The target was a possible transcriptional regulator from Rhodococcus. Its binding site combined helices, strands and loops, with an exposed phenylalanine and tyrosine among small polar residues and several arginines.

Target sequence: MSPSSATPARCSIARTLELLGDKWTLLIVRDAFWGHSRFSEFTRSLGVASDVLTARLAMLVDEGILERRAYRQEGSRERLEYVLTEKGKQLHVVIGALGQFGRDHLPRPGSTSPEYSDETTGEAVSLAFVTDDGRRVSASTLHVQQGTPAPAADPQG

Starting minibinder, 84 residues: MDEEEKEIIMEAIKAMTPVEGSGNLADDLQEVYENPDSPKNIEILEEVEEEIKKKIETNPDEKEIIEFALELVQELIKLIKKRQ

The two are predicted to dock like this:
Amino acid sequence: MSPSSATPARCSIARTLELLGDKWTLLIVRDAFWGHSRFSEFTRSLGVASDVLTARLAMLVDEGILERRAYRQEGSRERLEYVLTEKGKQLHVVIGALGQFGRDHLPRPGSTSPEYSDETTGEAVSLAFVTDDGRRVSASTLHVQQGTPAPAADPQG
Amino acid sequence: MDEEEKEIIMEAIKAMTPVEGSGNLADDLQEVYENPDSPKNIEILEEVEEEIKKKIETNPDEKEIIEFALELVQELIKLIKKRQ
């Protein structure tokens, strides 16, 4: 039995990829963080086919990443927009990590990348692993334990 | 709303999405698609119909696709009113 036949839903990374493993899904979340909230804004920004976008937005709503919220512009009827939920906002570090990797390791002349800063101080920020007391952990000392897929019976108990 | 009606509105969304300045129209059609039994849908679609008619005059280079979308919206309005 190869590791690929294990139950990937138990691995937290695999579970996340079941939700986010499509590039349109991640780019929609990115756009939502950048203030896009209307169907037409997503289509214009991404150039994705309308039926693909509709299916991805529906999935993000079903999973509780986005929610439909009423809004009204002056002189207009009430409309619905897509906004990040509190669960969806937890994806900011995921989007930031993708952007940091792309900027640092996939450079292209003339390309742009998102830049992050602390709104209060104006200081540029980047992602890092930190201890509970806030000390940054060097990549050279970072340790990760390897997980194995659980069999049908739970060996850990 | 039945599957035929859902297909008609998705075609209207596809037709209007690339049209310059049509963002509100695509957004409104998407709302109808997502909420097929909403009592607001007739009002929404009638507003969309009127805006599409105006768009024909302002976007002559896109007239053929806009007229196609207009026909789809008009058919959808007819189907929904017939059911009610």

The binder's first helix lay against the target's F39, T43, S50, D51 and T54. Its second crossed F39, S40, T54 and Y82 and approached the arginines, while its third reached R77. All structures and binding effects here were computed, not measured. Each round mutated the parent sequence, meaning the best binder so far.

With Q30F in place, predicted binding was far weaker than for the starting parent. In the second helix, Q30 had touched the target's F39 and hydrogen-bonded to T54 and Y82. Phenylalanine extended the packing to L57 but lost those bonds, and binder T17 released the target's S50. Extra grease apparently could not replace polar pairing.

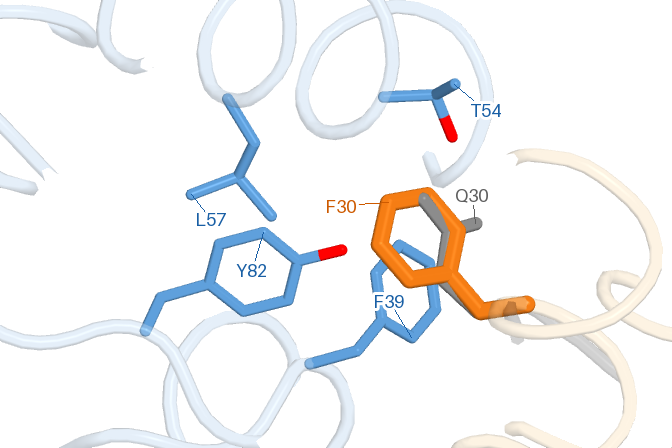
Q30F beside target F39, T54, L57 and Y82, with the old side chain gray, the new one orange and target residues blue. These views use one predicted model apiece and draw its polar contacts as dashes; the text goes by what most predictions agree on, which may be fewer bonds.

Versus the parent sequence, N24F was predicted to bind worse. Near the start of the second helix, asparagine had rested against the target's R79. The ring only grazed it, probably leaving a hydrophobic group poorly buried in charged surroundings.

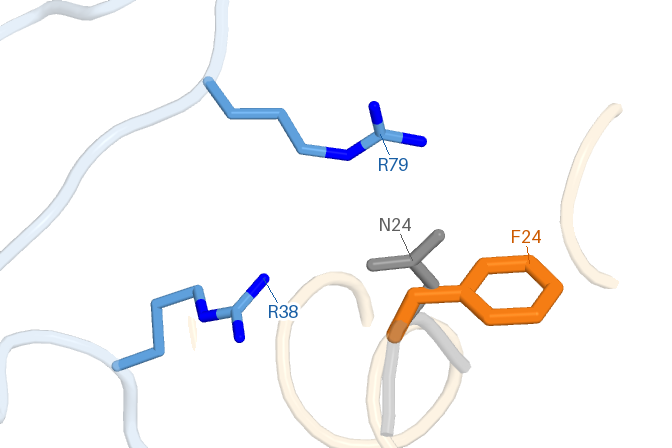
N24F with target R38 and R79.

The calculation for E47Q gave weaker binding. This third-helix glutamate had formed a salt bridge with the target's R77, and glutamine kept only a hydrogen bond. Since the two are nearly the same shape, the charge itself seemed to matter.

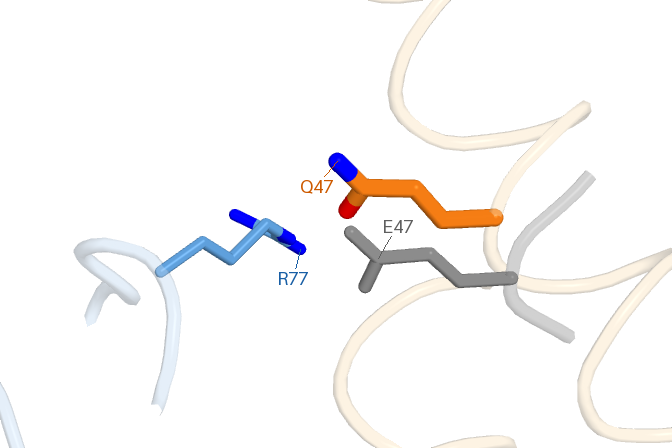
E47Q with target R77.

Given K14R+D27E+Y33A, the binder was expected to bind far worse, and it could not be placed reliably. K14 had paired with the target's D51, Y33 had covered T54, and D27 had hydrogen-bonded to the S40 side chain and the backbone of F39 and S40. The damage could not be assigned to any one mutation.

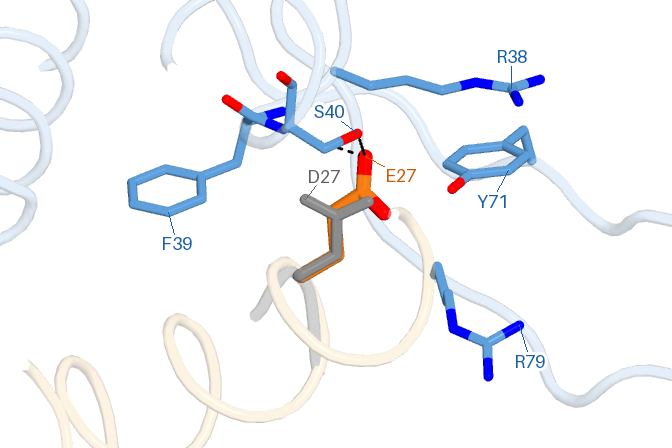
D27E among target R38, F39, S40, Y71 and R79.

For D27H+E31S+Y33H, predicted affinity fell sharply, again without a trustworthy model of the complex. Besides changing positions 27 and 33, this removed the glutamate that had bridged to the target's R77 and leaned on L80. Losing two acids opposite an arginine-rich surface was a plausible cause.

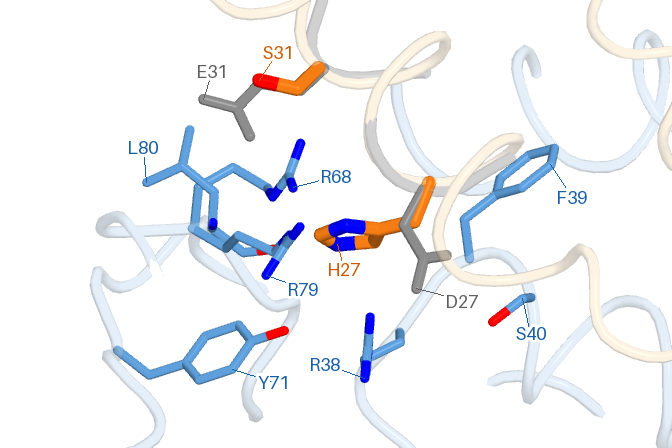
D27H+E31S laid onto the parent's pose, with target R38, F39, S40, R68, R79 and L80.

With D27N+D28E+E34D, modelled binding was far weaker and the binder's placement uncertain. D28 had bridged to the target's R77 and R79, and E34 had engaged R68 and Y82. Each swap looked conservative, but together they altered charge and reach along the second helix, where polar contacts may have needed exact geometry.

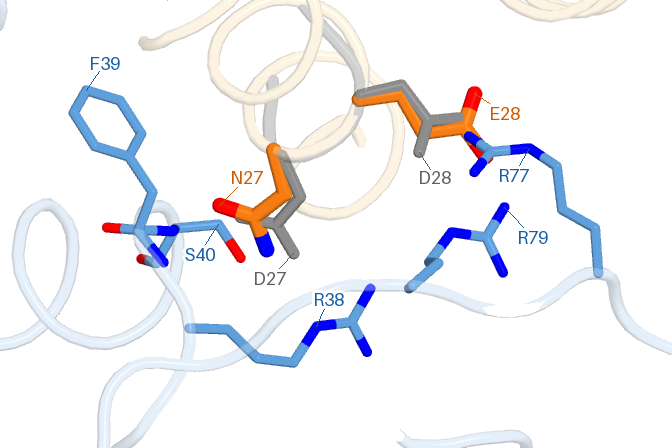
D27N+D28E laid onto the parent's pose, with target R38, F39, S40, R77 and R79.

Against the parent, T17V+Q30H+Y33F was predicted to bind better, and it became the new parent sequence. Valine kept the contact with the target's T43 but gave up the hydrogen bond to S50. Histidine still touched F39 and T54 and bonded to Y82, though no longer to T54, and F33 covered T54 as tyrosine had. Binder E31 switched from the target's R77 to R68, while binder E34 let go of R68 and Y82. Shedding hydroxyls may have made burial cheaper, but no mutation could be credited separately.

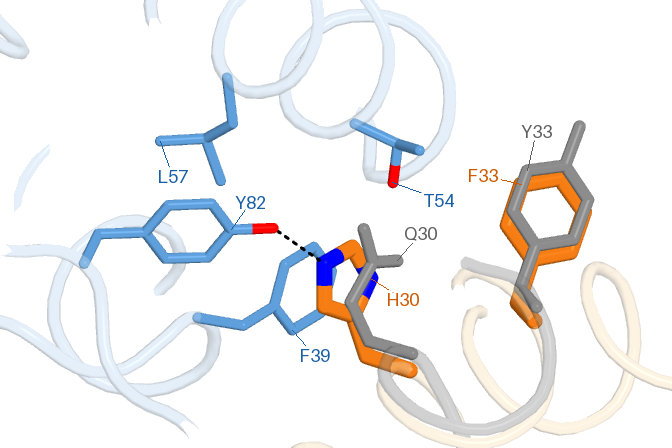
Q30H+Y33F with target F39, T54, L57 and Y82.

H30I gave weaker computed binding. Isoleucine still lay against the target's F39 and T54 but could not hydrogen-bond to Y82. Binder E34 recovered Y82 and took R68 back from E31, which apparently did not compensate. Like phenylalanine, isoleucine suggested that packing alone was insufficient here.

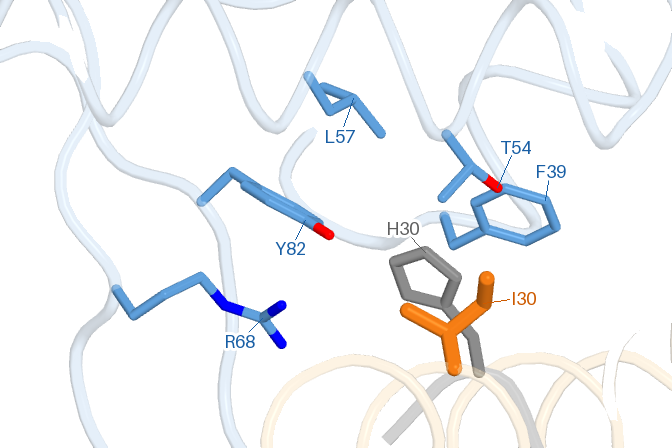
H30I with target F39, T54, L57, R68 and Y82.

I13F+S22G+E31I was expected to bind far worse and yielded no dependable binding geometry. I13 had nestled against the target's F39, loop residue S22 had only brushed R44, and E31 had engaged R68 and L80. Crowding at F39, a looser loop or the lost charge could each have contributed.

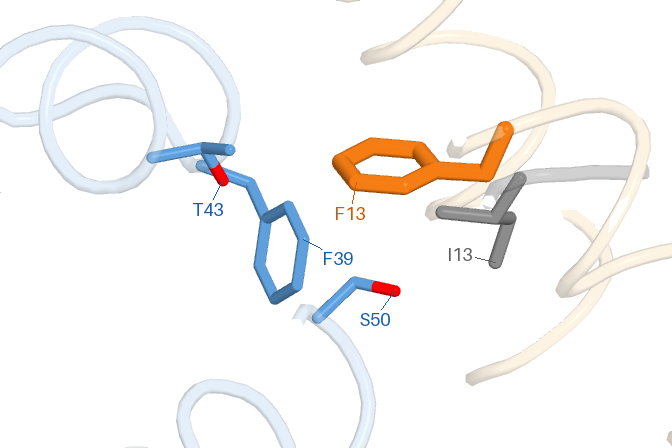
I13F with target F39, T43 and S50.

For D27Q, predicted affinity dropped steeply. Glutamine still bonded to the target's backbone at F39 and S40, and added L80, but lost the S40 side chain and the salt bridge to R38 that aspartate made in this parent. Binder E31 also left the target's R68 for R79 and the L80 backbone. A longer, neutral amide seemed a poor substitute, since exposed backbone NH groups typically favor a carboxylate.

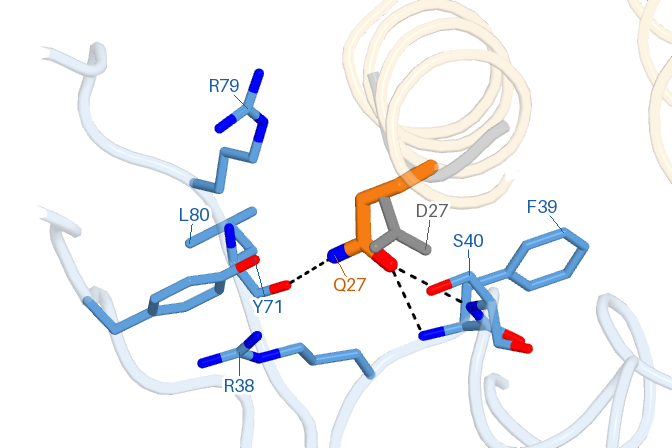
D27Q among target R38, F39, S40, R79 and L80.

With V17Q in place, predicted binding was weaker. Glutamine restored a hydrogen bond to the target's S50 but abandoned T43, and binder K14 lost its packing against D51. A compact, branched residue, whether threonine or valine, probably seated the first helix better.

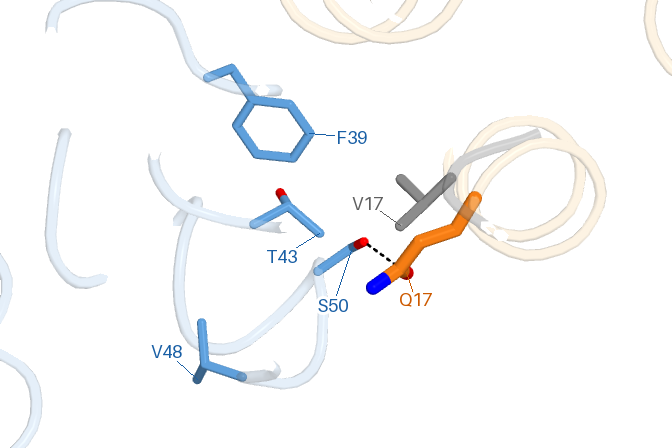
V17Q with target F39, T43, V48 and S50.

Compared with the parent, D27E was modelled as binding far worse. Glutamate lost the hydrogen bonds to the target's F39 and S40 and paired with R79 instead of R38. The whole binder shifted: I13 slid from the target's F39 toward S50, D51 and T54, and K14 lost its salt bridge. Even with the charge preserved, one extra methylene appeared too much.

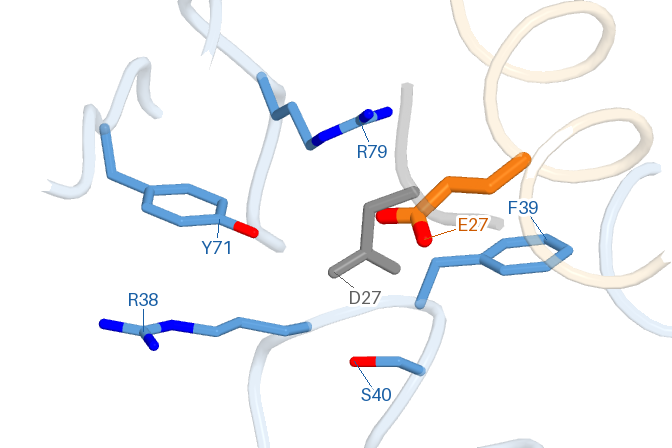
D27E among target R38, F39, S40, Y71 and R79.

The prediction for H30N was far weaker binding, with no convincing placement on the target. Asparagine is polar but shorter than histidine or glutamine, so it may have struggled to fill the space between the target's F39, T54 and Y82.

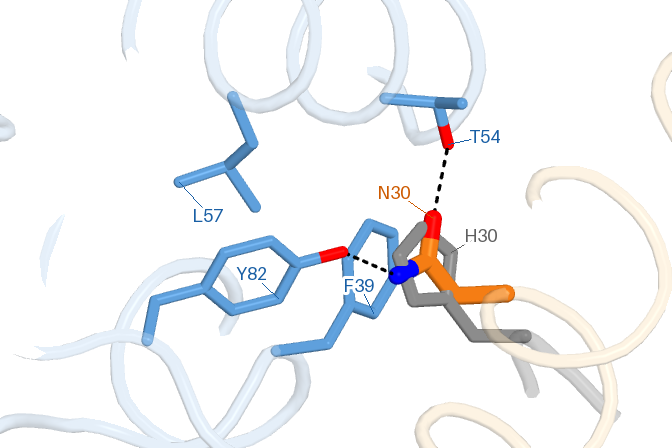
H30N with target F39, T54, L57 and Y82.

Given D28P, the binder was expected to bind far worse. Proline made only glancing contact with the target's R77 and R79, both previously held by aspartate. Binder E31 moved to R77 and E34 took over R68, without rescuing it. Proline could also have strained the helix, so charge may not have been the whole explanation.

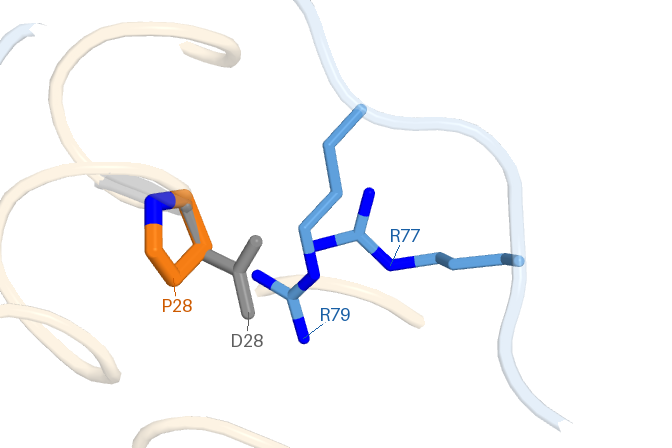
D28P with target R77 and R79.

For G23L+H30Q+E34V, predicted affinity stayed about level, and the parent was kept. Leucine added packing against the target's S40 and R44, glutamine bonded to T54 and Y82, and valine remained as peripheral as E34 had become. Binder D27 lost its bond to the target's F39 backbone, so gains and losses may have cancelled.

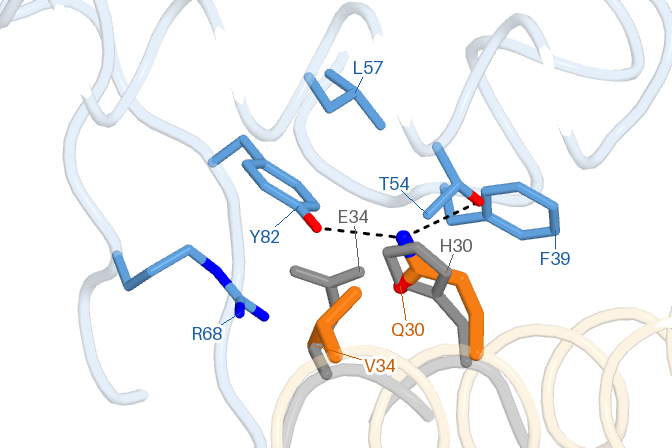
H30Q+E34V with target F39, T54, L57, R68 and Y82.

With I13L+V19I+H30N, computed binding was far weaker. Leucine lost the target's F39, and I19 in the loop found no lasting contact where valine had skimmed R44. Binder M10 and K14 loosened from the target's D51, and V17 from T43, despite new contacts from the second helix. N30 did bond to T54 and Y82, so those bonds were not sufficient, and the first helix's disengagement may have contributed.

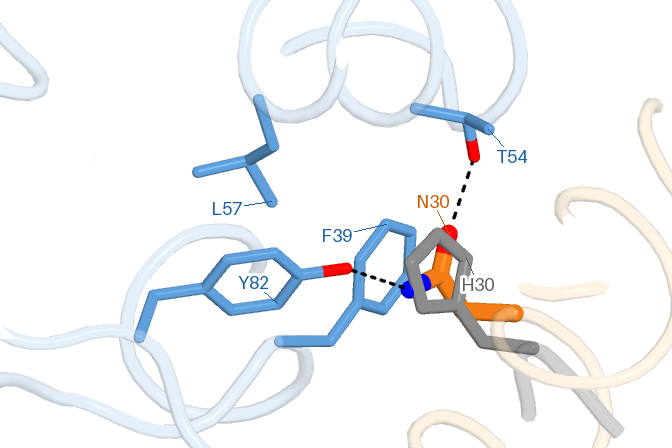
H30N with target F39, T54, L57 and Y82.

Versus the parent sequence, D27M was predicted to bind far worse and had no well-defined position on the target. Methionine offered neither a charge for the target's R38 nor a good acceptor for F39 and S40, which likely removed an anchor.

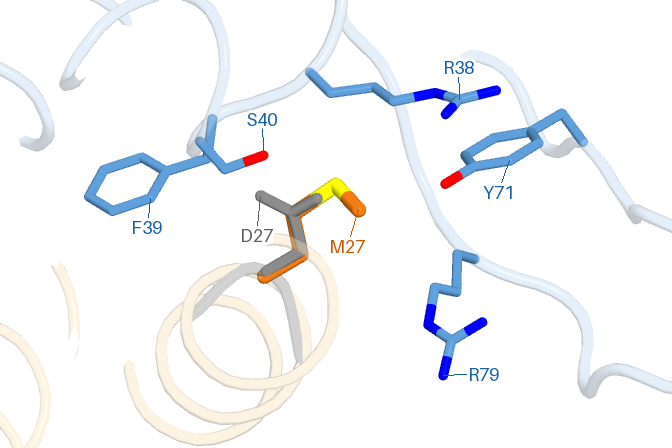
D27M among target R38, F39, S40, Y71 and R79.

N24D gave tighter computed binding and was carried forward. In this parent, asparagine had hydrogen-bonded to the target's R38 and touched R79. Aspartate gave up R79 but formed a salt bridge with R38, plausibly adding electrostatic attraction without adding bulk.

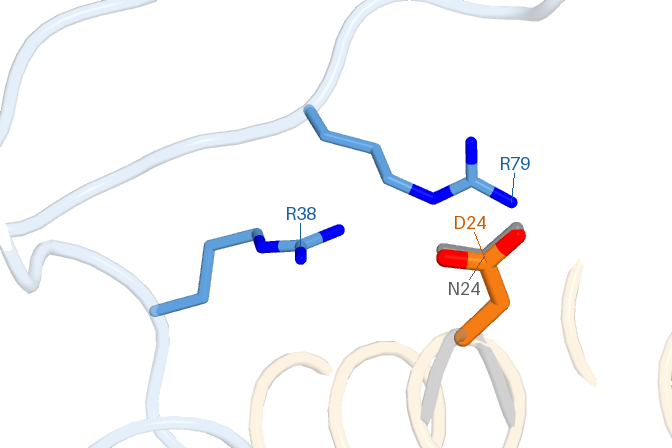
N24D with target R38 and R79.

The best design overall was therefore T17V+N24D+Q30H+Y33F, with a confidently modelled interface and far better predicted binding than the start.

Final sequence: MDEEEKEIIMEAIKAMVPVEGSGDLADDLHEVFENPDSPKNIEILEEVEEEIKKKIETNPDEKEIIEFALELVQELIKLIKKRQ

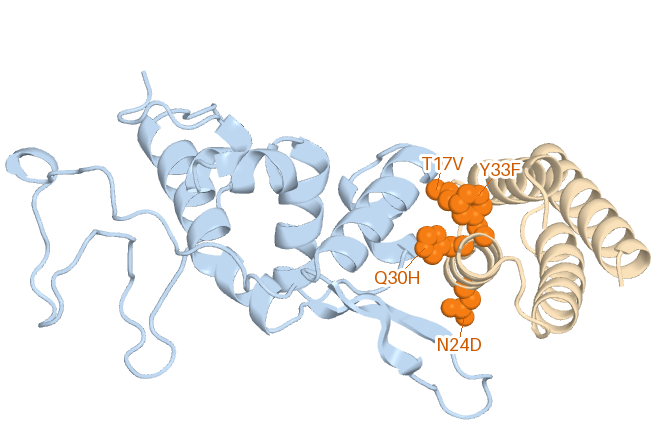
The final complex, with the target pale blue, the binder pale orange and side chains differing from the start as orange spheres.

The predictions favored a binder anchored by D27 against the target's F39 and S40, where every replacement tried did far worse. They also favored acids facing the target's arginines: D24 for R38, D28 for R77 and R79, and E47 for R77. Binder E31 met R68, although it was never changed alone. Position 30 suited histidine or glutamine, polar and long enough to lie against the target's F39 while bonding to Y82, and position 17 suited a small branched residue against T43.

On less direct evidence, binder M10, I13 and F33 supplied hydrophobic cover over the target's S50, F39 and T54, respectively, and K14 paired with D51. The changes to avoid were lengthening or neutralizing D27, putting a hydrophobic or short residue at 30, placing a long polar one at 17 or an aromatic ring at 24, and removing the charges at 28 or 47.